Biochemist: The site on the very-short-patch-repair endonuclease from Brevundimonas mixes valines and a phenylalanine with acidic side chains and arginines. How does a 79-residue minibinder cover the greasy part while accommodating the charges?

The target is: MSPPEARLWVRLRARRLEGCKFRRQHPCGPFILDFYCAAARLAVEVDGESHNDPDQIAHDRRRTRWLAARGIRVVRIAAVDVRDELDGVLAFIVRVVRERTANRGGAPSTPRAGSPGRSPSPSPTGR

The starting binder is: MTEEELFERGLRLMRELVRRGEQGIEPSPEERALVVGFYIYLRNPVRPQGVSRRSREIFREIRRLYRERRRLRREARRQ

Modelled complex:
């Protein structure tokens, strides 16, 4: 585990971030996720410096599509932001977790990607 | 608030922080957390499609300003 990943893990482990359970190095199909919160269906990944490599870009796209099809959002965070701006990184993760758990609490298990206008129990507003 | 309105607010904030950075004024910890969270959000959109031309233009400018802000921080720390 890289130093930036270790710094983030110290803040995520043991339900330290809003009581949310994050797992480290979580196997998911053919992939291993850096950090995964099942309650939010959220993968958080710390990106290194090779983001311009065409093979890495293609792999990242396949991984994202595969995970999205299973309702899992991937958030990629630059290692330098974890090193230099950790509190902002944590605030962002909290916001995503809150949004995804609030919606799941009131929604069926429908994937959230691409459906901001969908409602699990639509009823016309009374007049 | 629409996504475009959110992007425009973020752009104004980023421009202001770059201006202050050029004058050597550091943002507060709260402002830093807000800016970083907003930048990460923009890098990781959940939009299925329909990213408007306006939103793409705003995102490119915010990315440029964020890198400029990072450069100015590095220079200030060397001194």

Structural biologist: It starts with its second helix across the site. Binder V36, I40, Y41 and N44 cover a patch including target V75, G88, V89 and F92, while binder R32 and the third helix reach target E85 and D81. Every structure and every effect on binding here comes from computation, with nothing measured.

Biochemist: Each round mutates the incumbent, the best binder so far. What comes of R to Y at position 32 with R to L at position 43?

Structural biologist: The pair is expected to hurt. In helix 2, binder R32 forms a salt bridge with target E85, and binder R43 grazes target D47. Removing positive charges near these acids may be the cost, but the mutant cannot be placed reliably, so its contacts are unknown.

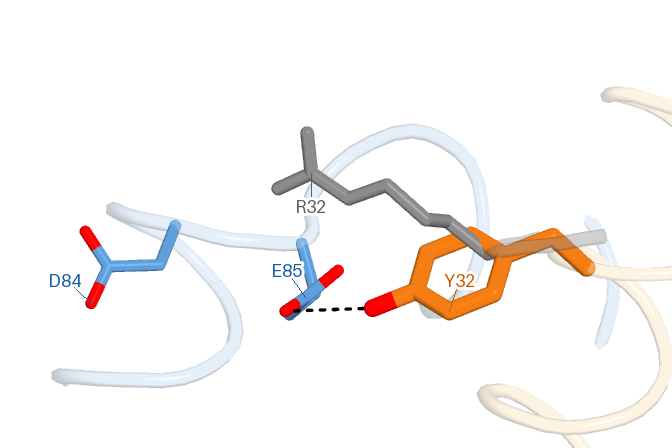
R to Y at position 32, with the old side chain gray, the new one orange, and target D84 and E85 blue. In every panel, a dashed line is a polar contact in that particular model; some don't hold up in repeat predictions, and the text doesn't count them.

Biochemist: And P to E at position 45, in the same helix?

Structural biologist: A large predicted gain, and it becomes the incumbent. The proline only brushes target R73, and the glutamate has no stable partner. The binder shifts, however, and its R43 now pairs with target D47. Proline lacks a backbone amide hydrogen, so replacing it may let the helix settle better.

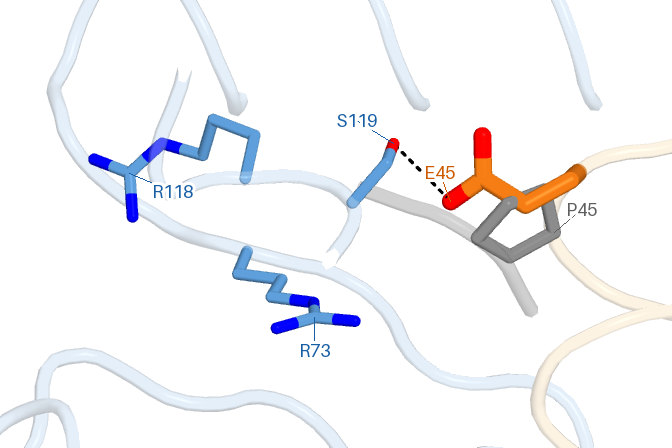
P to E at position 45, with target R73, R118 and S119.

Biochemist: What about L to W at position 34 with R to Q at position 63?

Structural biologist: Together they are predicted to diminish binding sharply. Binder L34, in helix 2, skims target R95, and binder R63, in helix 3, skims target N52. Neither replacement holds a contact, and the binder moves, taking its R70 off target D84. The two mutations' effects cannot be separated.

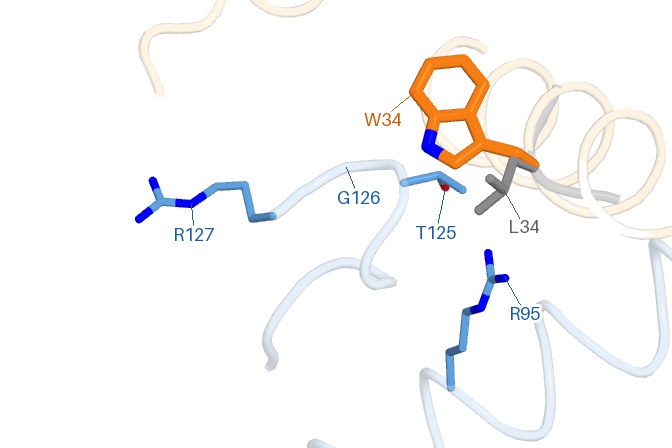
L to W at position 34, with target R95 and T125 to R127.

Biochemist: In helix 1, how does L to F at position 6 fare?

Structural biologist: It is predicted to be very harmful. Neither side chain steadily touches the target, yet the binder repositions and its R43 leaves target A78. The ring might disturb the binder's own packing; the contacts offer little explanation.

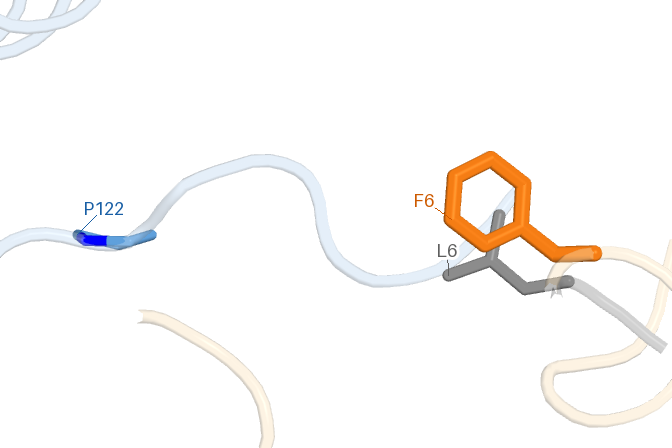
L to F at position 6, with target P122.

Biochemist: Back in helix 2, I to D at position 40?

Structural biologist: That is a predicted loss. The isoleucine nestles against target I77, V89 and F92. In a shifted arrangement, aspartate pairs with target R73, hydrogen bonds to the target R76 backbone and touches target V75 and F92. Those polar bonds probably fail to repay stripping water from a charge in a greasy patch.

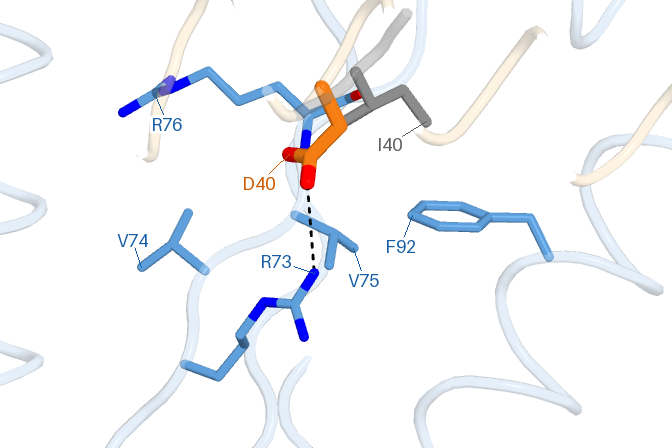
I to D at position 40, with target R73, V75, R76 and F92 and the old binder laid onto the new pose.

Biochemist: And L to W at position 6?

Structural biologist: It is expected to hurt badly. The leucine has no lasting target contact, and the mutant yields no dependable model of the complex. Both aromatic replacements fare poorly, suggesting that this position has little room for a ring.

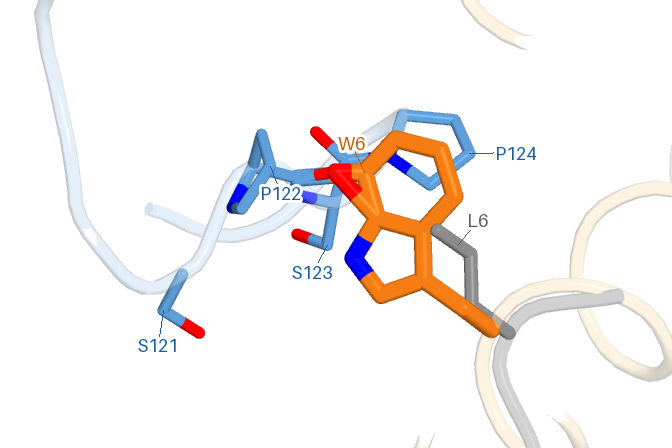
L to W at position 6, with target S121 to P124.

Biochemist: What of L to F at position 13, also in helix 1?

Structural biologist: It is predicted to be harmless, with no advantage, so the incumbent stays. Neither residue engages the target. The same substitution can evidently matter at one position of a helix and be tolerated at another.

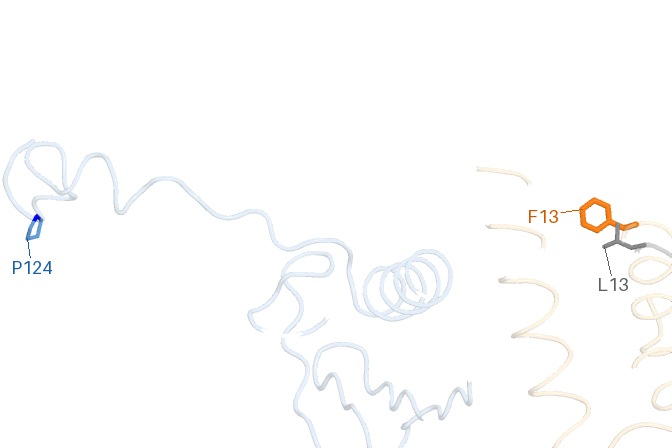
L to F at position 13, with target P124.

Biochemist: This round combines E to R at position 8 and R to E at position 9. What happens?

Structural biologist: The swap is predicted to boost binding, and both mutations are kept. These helix 1 positions have no steady target partner before or after. The binder shifts, bringing its Y41 onto target F92 and taking its R43 off target A78. The benefit looks indirect, and neither mutation alone can be credited.

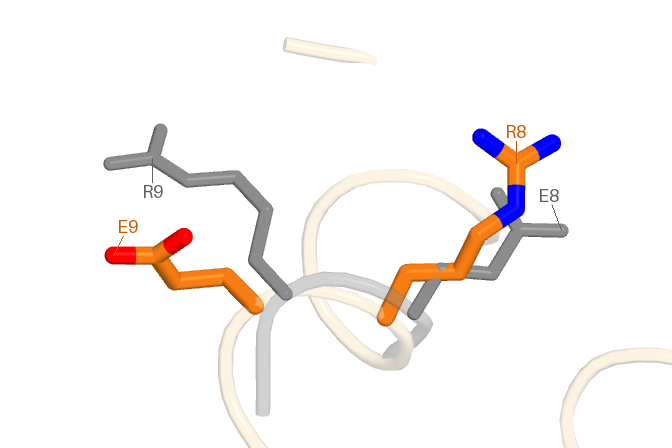
E to R at position 8 and R to E at position 9, with the old binder laid onto the new pose and no target residue near enough to draw.

Biochemist: How about R to K at position 32?

Structural biologist: A large predicted loss. The arginine's salt bridge to target E85 disappears, lysine finds no regular partner, and the binder moves. Since the charge is unchanged, arginine's reach and its broad hydrogen-bonding head probably matter.

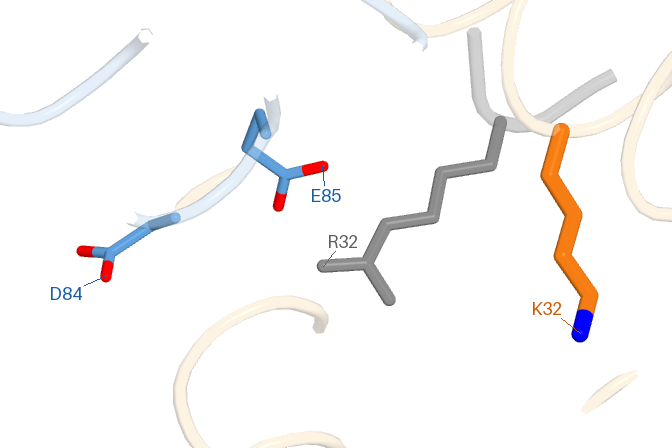
R to K at position 32, with target D84 and E85.

Biochemist: And N to Y at position 44, in helix 2?

Structural biologist: It is predicted to be harmful. Asparagine rests on target V75 and hydrogen bonds to the target R76 backbone. Tyrosine lies along target V75 to I77, bonding instead to target D81 and the A78 backbone. But the binder shifts, and its R47 loses a salt bridge to target D47. Accommodating the ring may cost more than its contacts return.

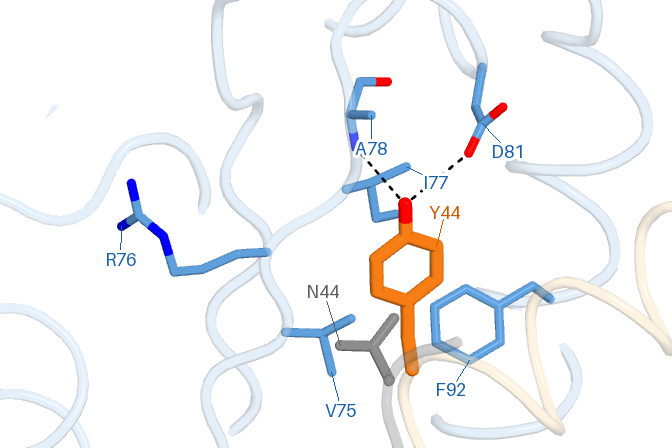
N to Y at position 44, with target V75 to A78, D81 and F92.

Biochemist: What about N to F at position 44 with R to F at position 70?

Structural biologist: They are expected to hurt greatly, and no trustworthy placement emerges. Phenylalanine's side chain can reproduce neither binder N44's hydrogen bond to the target backbone nor the salt bridge from binder R70, in helix 3, to target D81. Either absence could contribute.

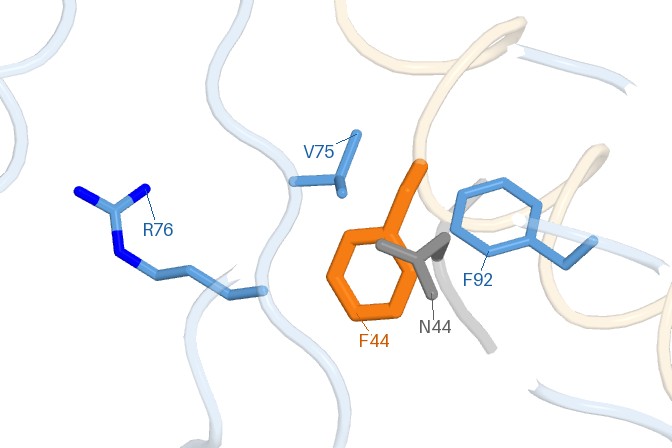
N to F at position 44, with target V75, R76 and F92.

Biochemist: And E to P at position 45?

Structural biologist: The reversal is predicted to diminish binding. In this incumbent, binder E45 pairs with target R73 and touches target P124. Proline does neither, and the bridge from binder R47 to target D47 also goes. Glutamate may therefore offer a useful charge as well as a more accommodating backbone.

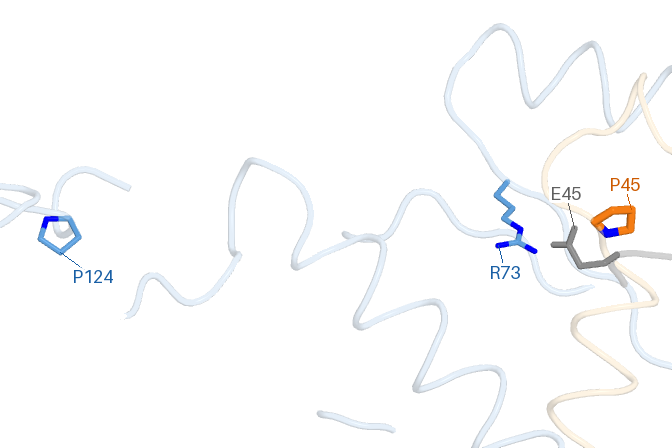
E to P at position 45, with target R73 and P124.

Biochemist: How do V to Y at position 36 and E to M at position 45 fare together?

Structural biologist: They are predicted to be very harmful. The valine, in helix 2, fits against target E85 and G88, whereas tyrosine keeps only E85. Methionine gives up the bridge to target R73, and binder R47 and R70 lose salt bridges too. Crowding near the target's glycine and the missing charge are both plausible causes.

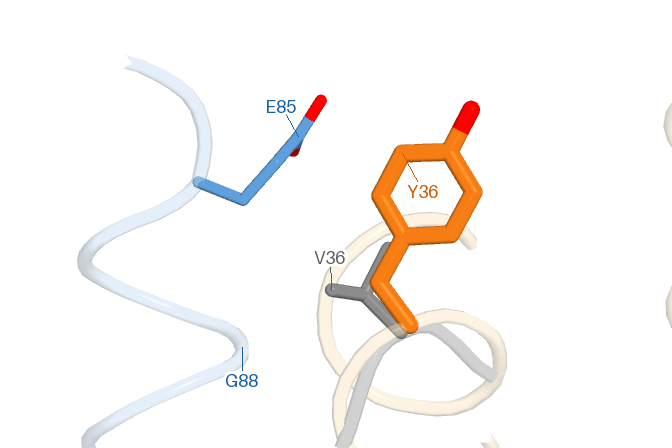
V to Y at position 36, with target E85 and G88.

Biochemist: Farther along helix 2, P to I at position 48?

Structural biologist: That is expected to help, and it joins the incumbent. Proline makes only glancing contact with target R61, and isoleucine equally light contact with target T64, V74 and V75. So little packing explains little; relief from proline's backbone constraint is a possibility.

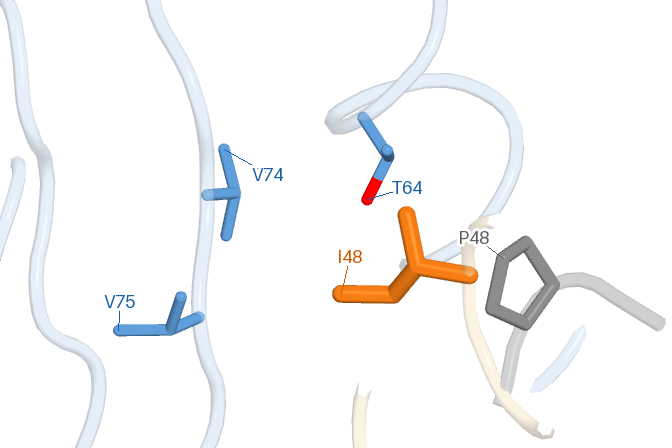
P to I at position 48, with target T64, V74 and V75 and the old binder laid onto the new pose.

Biochemist: Then I to S at position 48?

Structural biologist: It is predicted to be harmless, though no better, so isoleucine stays. Serine drops those faint contacts at no evident cost. That suggests the earlier gain comes from removing proline more than from adding a hydrophobic group.

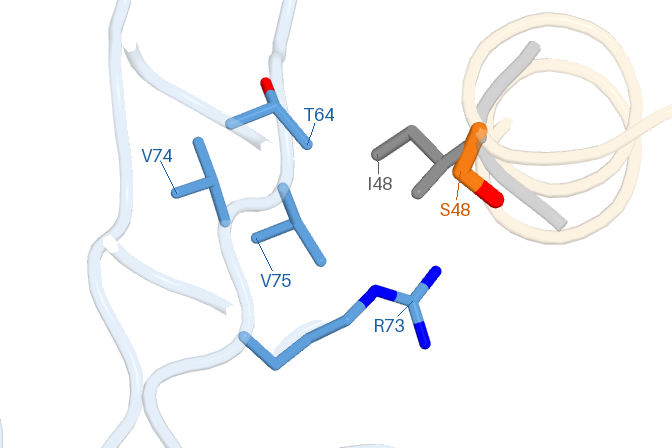
I to S at position 48, with target T64 and R73 to V75.

Biochemist: What comes of I to A at position 40 with I to P at position 48?

Structural biologist: A heavy predicted loss. Binder I40 touches target V89 and F92, but alanine reaches only F92, and the proline holds no contact. The binder shifts, pulling its F38 and Y41 off target R95. Thinner hydrophobic packing and the restored proline may both contribute.

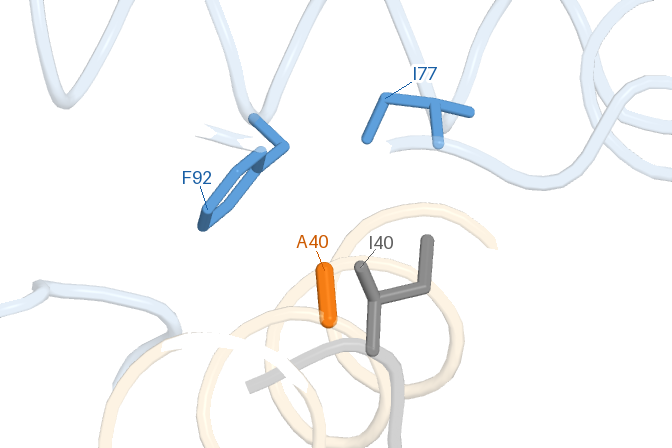
I to A at position 40, with target I77 and F92 and the old binder laid onto the new pose.

Biochemist: And R to Y at position 32 with G to K at position 37?

Structural biologist: The combination is predicted to diminish binding. Tyrosine leans on target E85 but lacks arginine's salt bridge there and its hydrogen bond to the target D84 backbone. Where the helix 2 glycine skims target G88 and F92, lysine presses on target A91, F92 and R95, while binder Y41 leaves F92. The added packing apparently does not offset what is lost, though neither mutation is isolated.

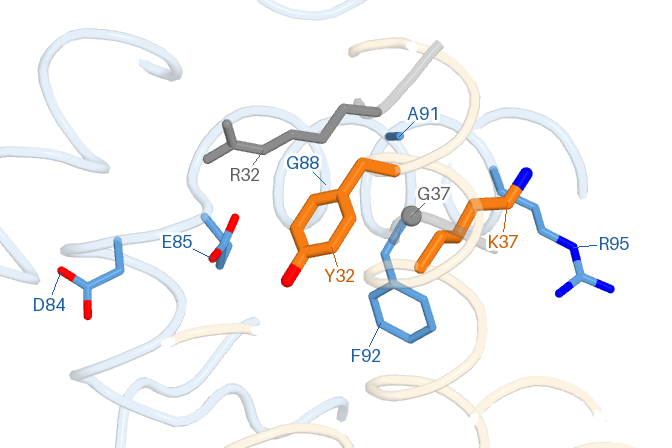
G to K at position 37 and R to Y at position 32, with target D84, E85, A91, F92 and R95.

Biochemist: How about F to Q at position 38, in helix 2?

Structural biologist: It is predicted to be neutral, and the incumbent stands. Phenylalanine lies against target R95, while glutamine hydrogen bonds to it. Arginine offers both a packing surface and hydrogen bond donors, so one interaction may substitute for the other.

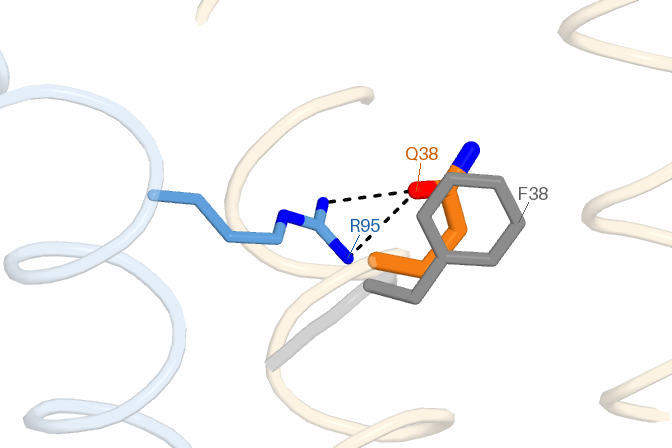
F to Q at position 38, with target R95.

Biochemist: And Q to R at position 49 with S to D at position 55?

Structural biologist: These are expected to hurt. In helix 2, glutamine grazes target R73, and its replacement grazes target R61 and T125. Binder position 55, in helix 3, has no settled contact either way. The binder shifts, its R32 losing the target D84 backbone and its F38 losing target R95, but the local contacts do not reveal why.

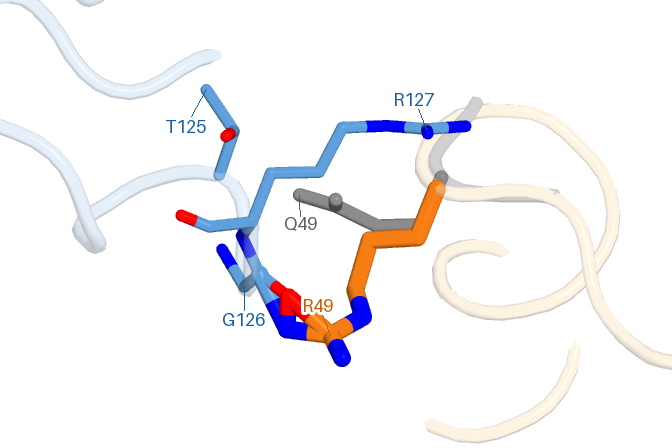
Q to R at position 49, with target T125 to R127 and the old binder laid onto the new pose.

Biochemist: Which design comes out best overall?

Structural biologist: The one carrying E to R at position 8, R to E at position 9, P to E at position 45 and P to I at position 48. It is a large predicted gain over the start, with a confidently modelled interface.

Its sequence is: MTEEELFREGLRLMRELVRRGEQGIEPSPEERALVVGFYIYLRNEVRIQGVSRRSREIFREIRRLYRERRRLRREARRQ

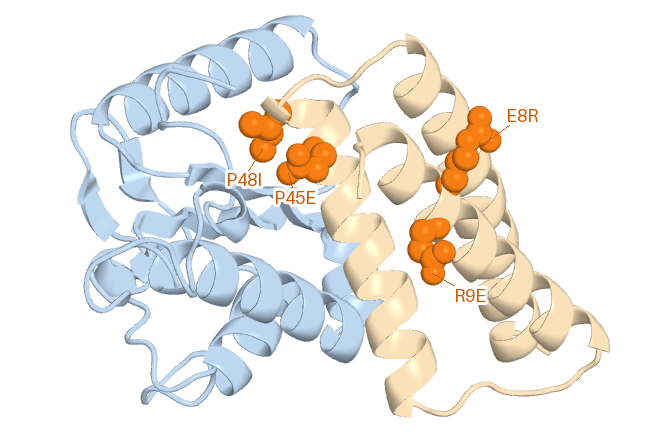
The final complex, with the target pale blue, the binder pale orange and side chains that differ from the start as orange spheres.

Biochemist: So what does this target want from a binder?

Structural biologist: The predictions favor a helix with a snug hydrophobic center: binder I40 on target V89 and F92, binder Y41 on target F92 and R95, and probably a compact residue like binder V36 over target G88. Beside these, they favor the small, polar binder N44 bonding to the target R76 backbone.

Around that center they favor matched charges, especially binder R32 against target E85, with binder E45 facing target R73. Binder R43, R47 and R69 pair with target D81, D47 and E85 respectively, though their individual worth is untested. Binder position 38 accepts phenylalanine or glutamine, and position 48 isoleucine or serine.

In the binder, the predictions argue against proline at 45 or 48, aspartate at 40, lysine at 32, and aromatic rings at 6 or 44. They also favor judging the whole interface, since a side chain can gain contacts while the design loses ground.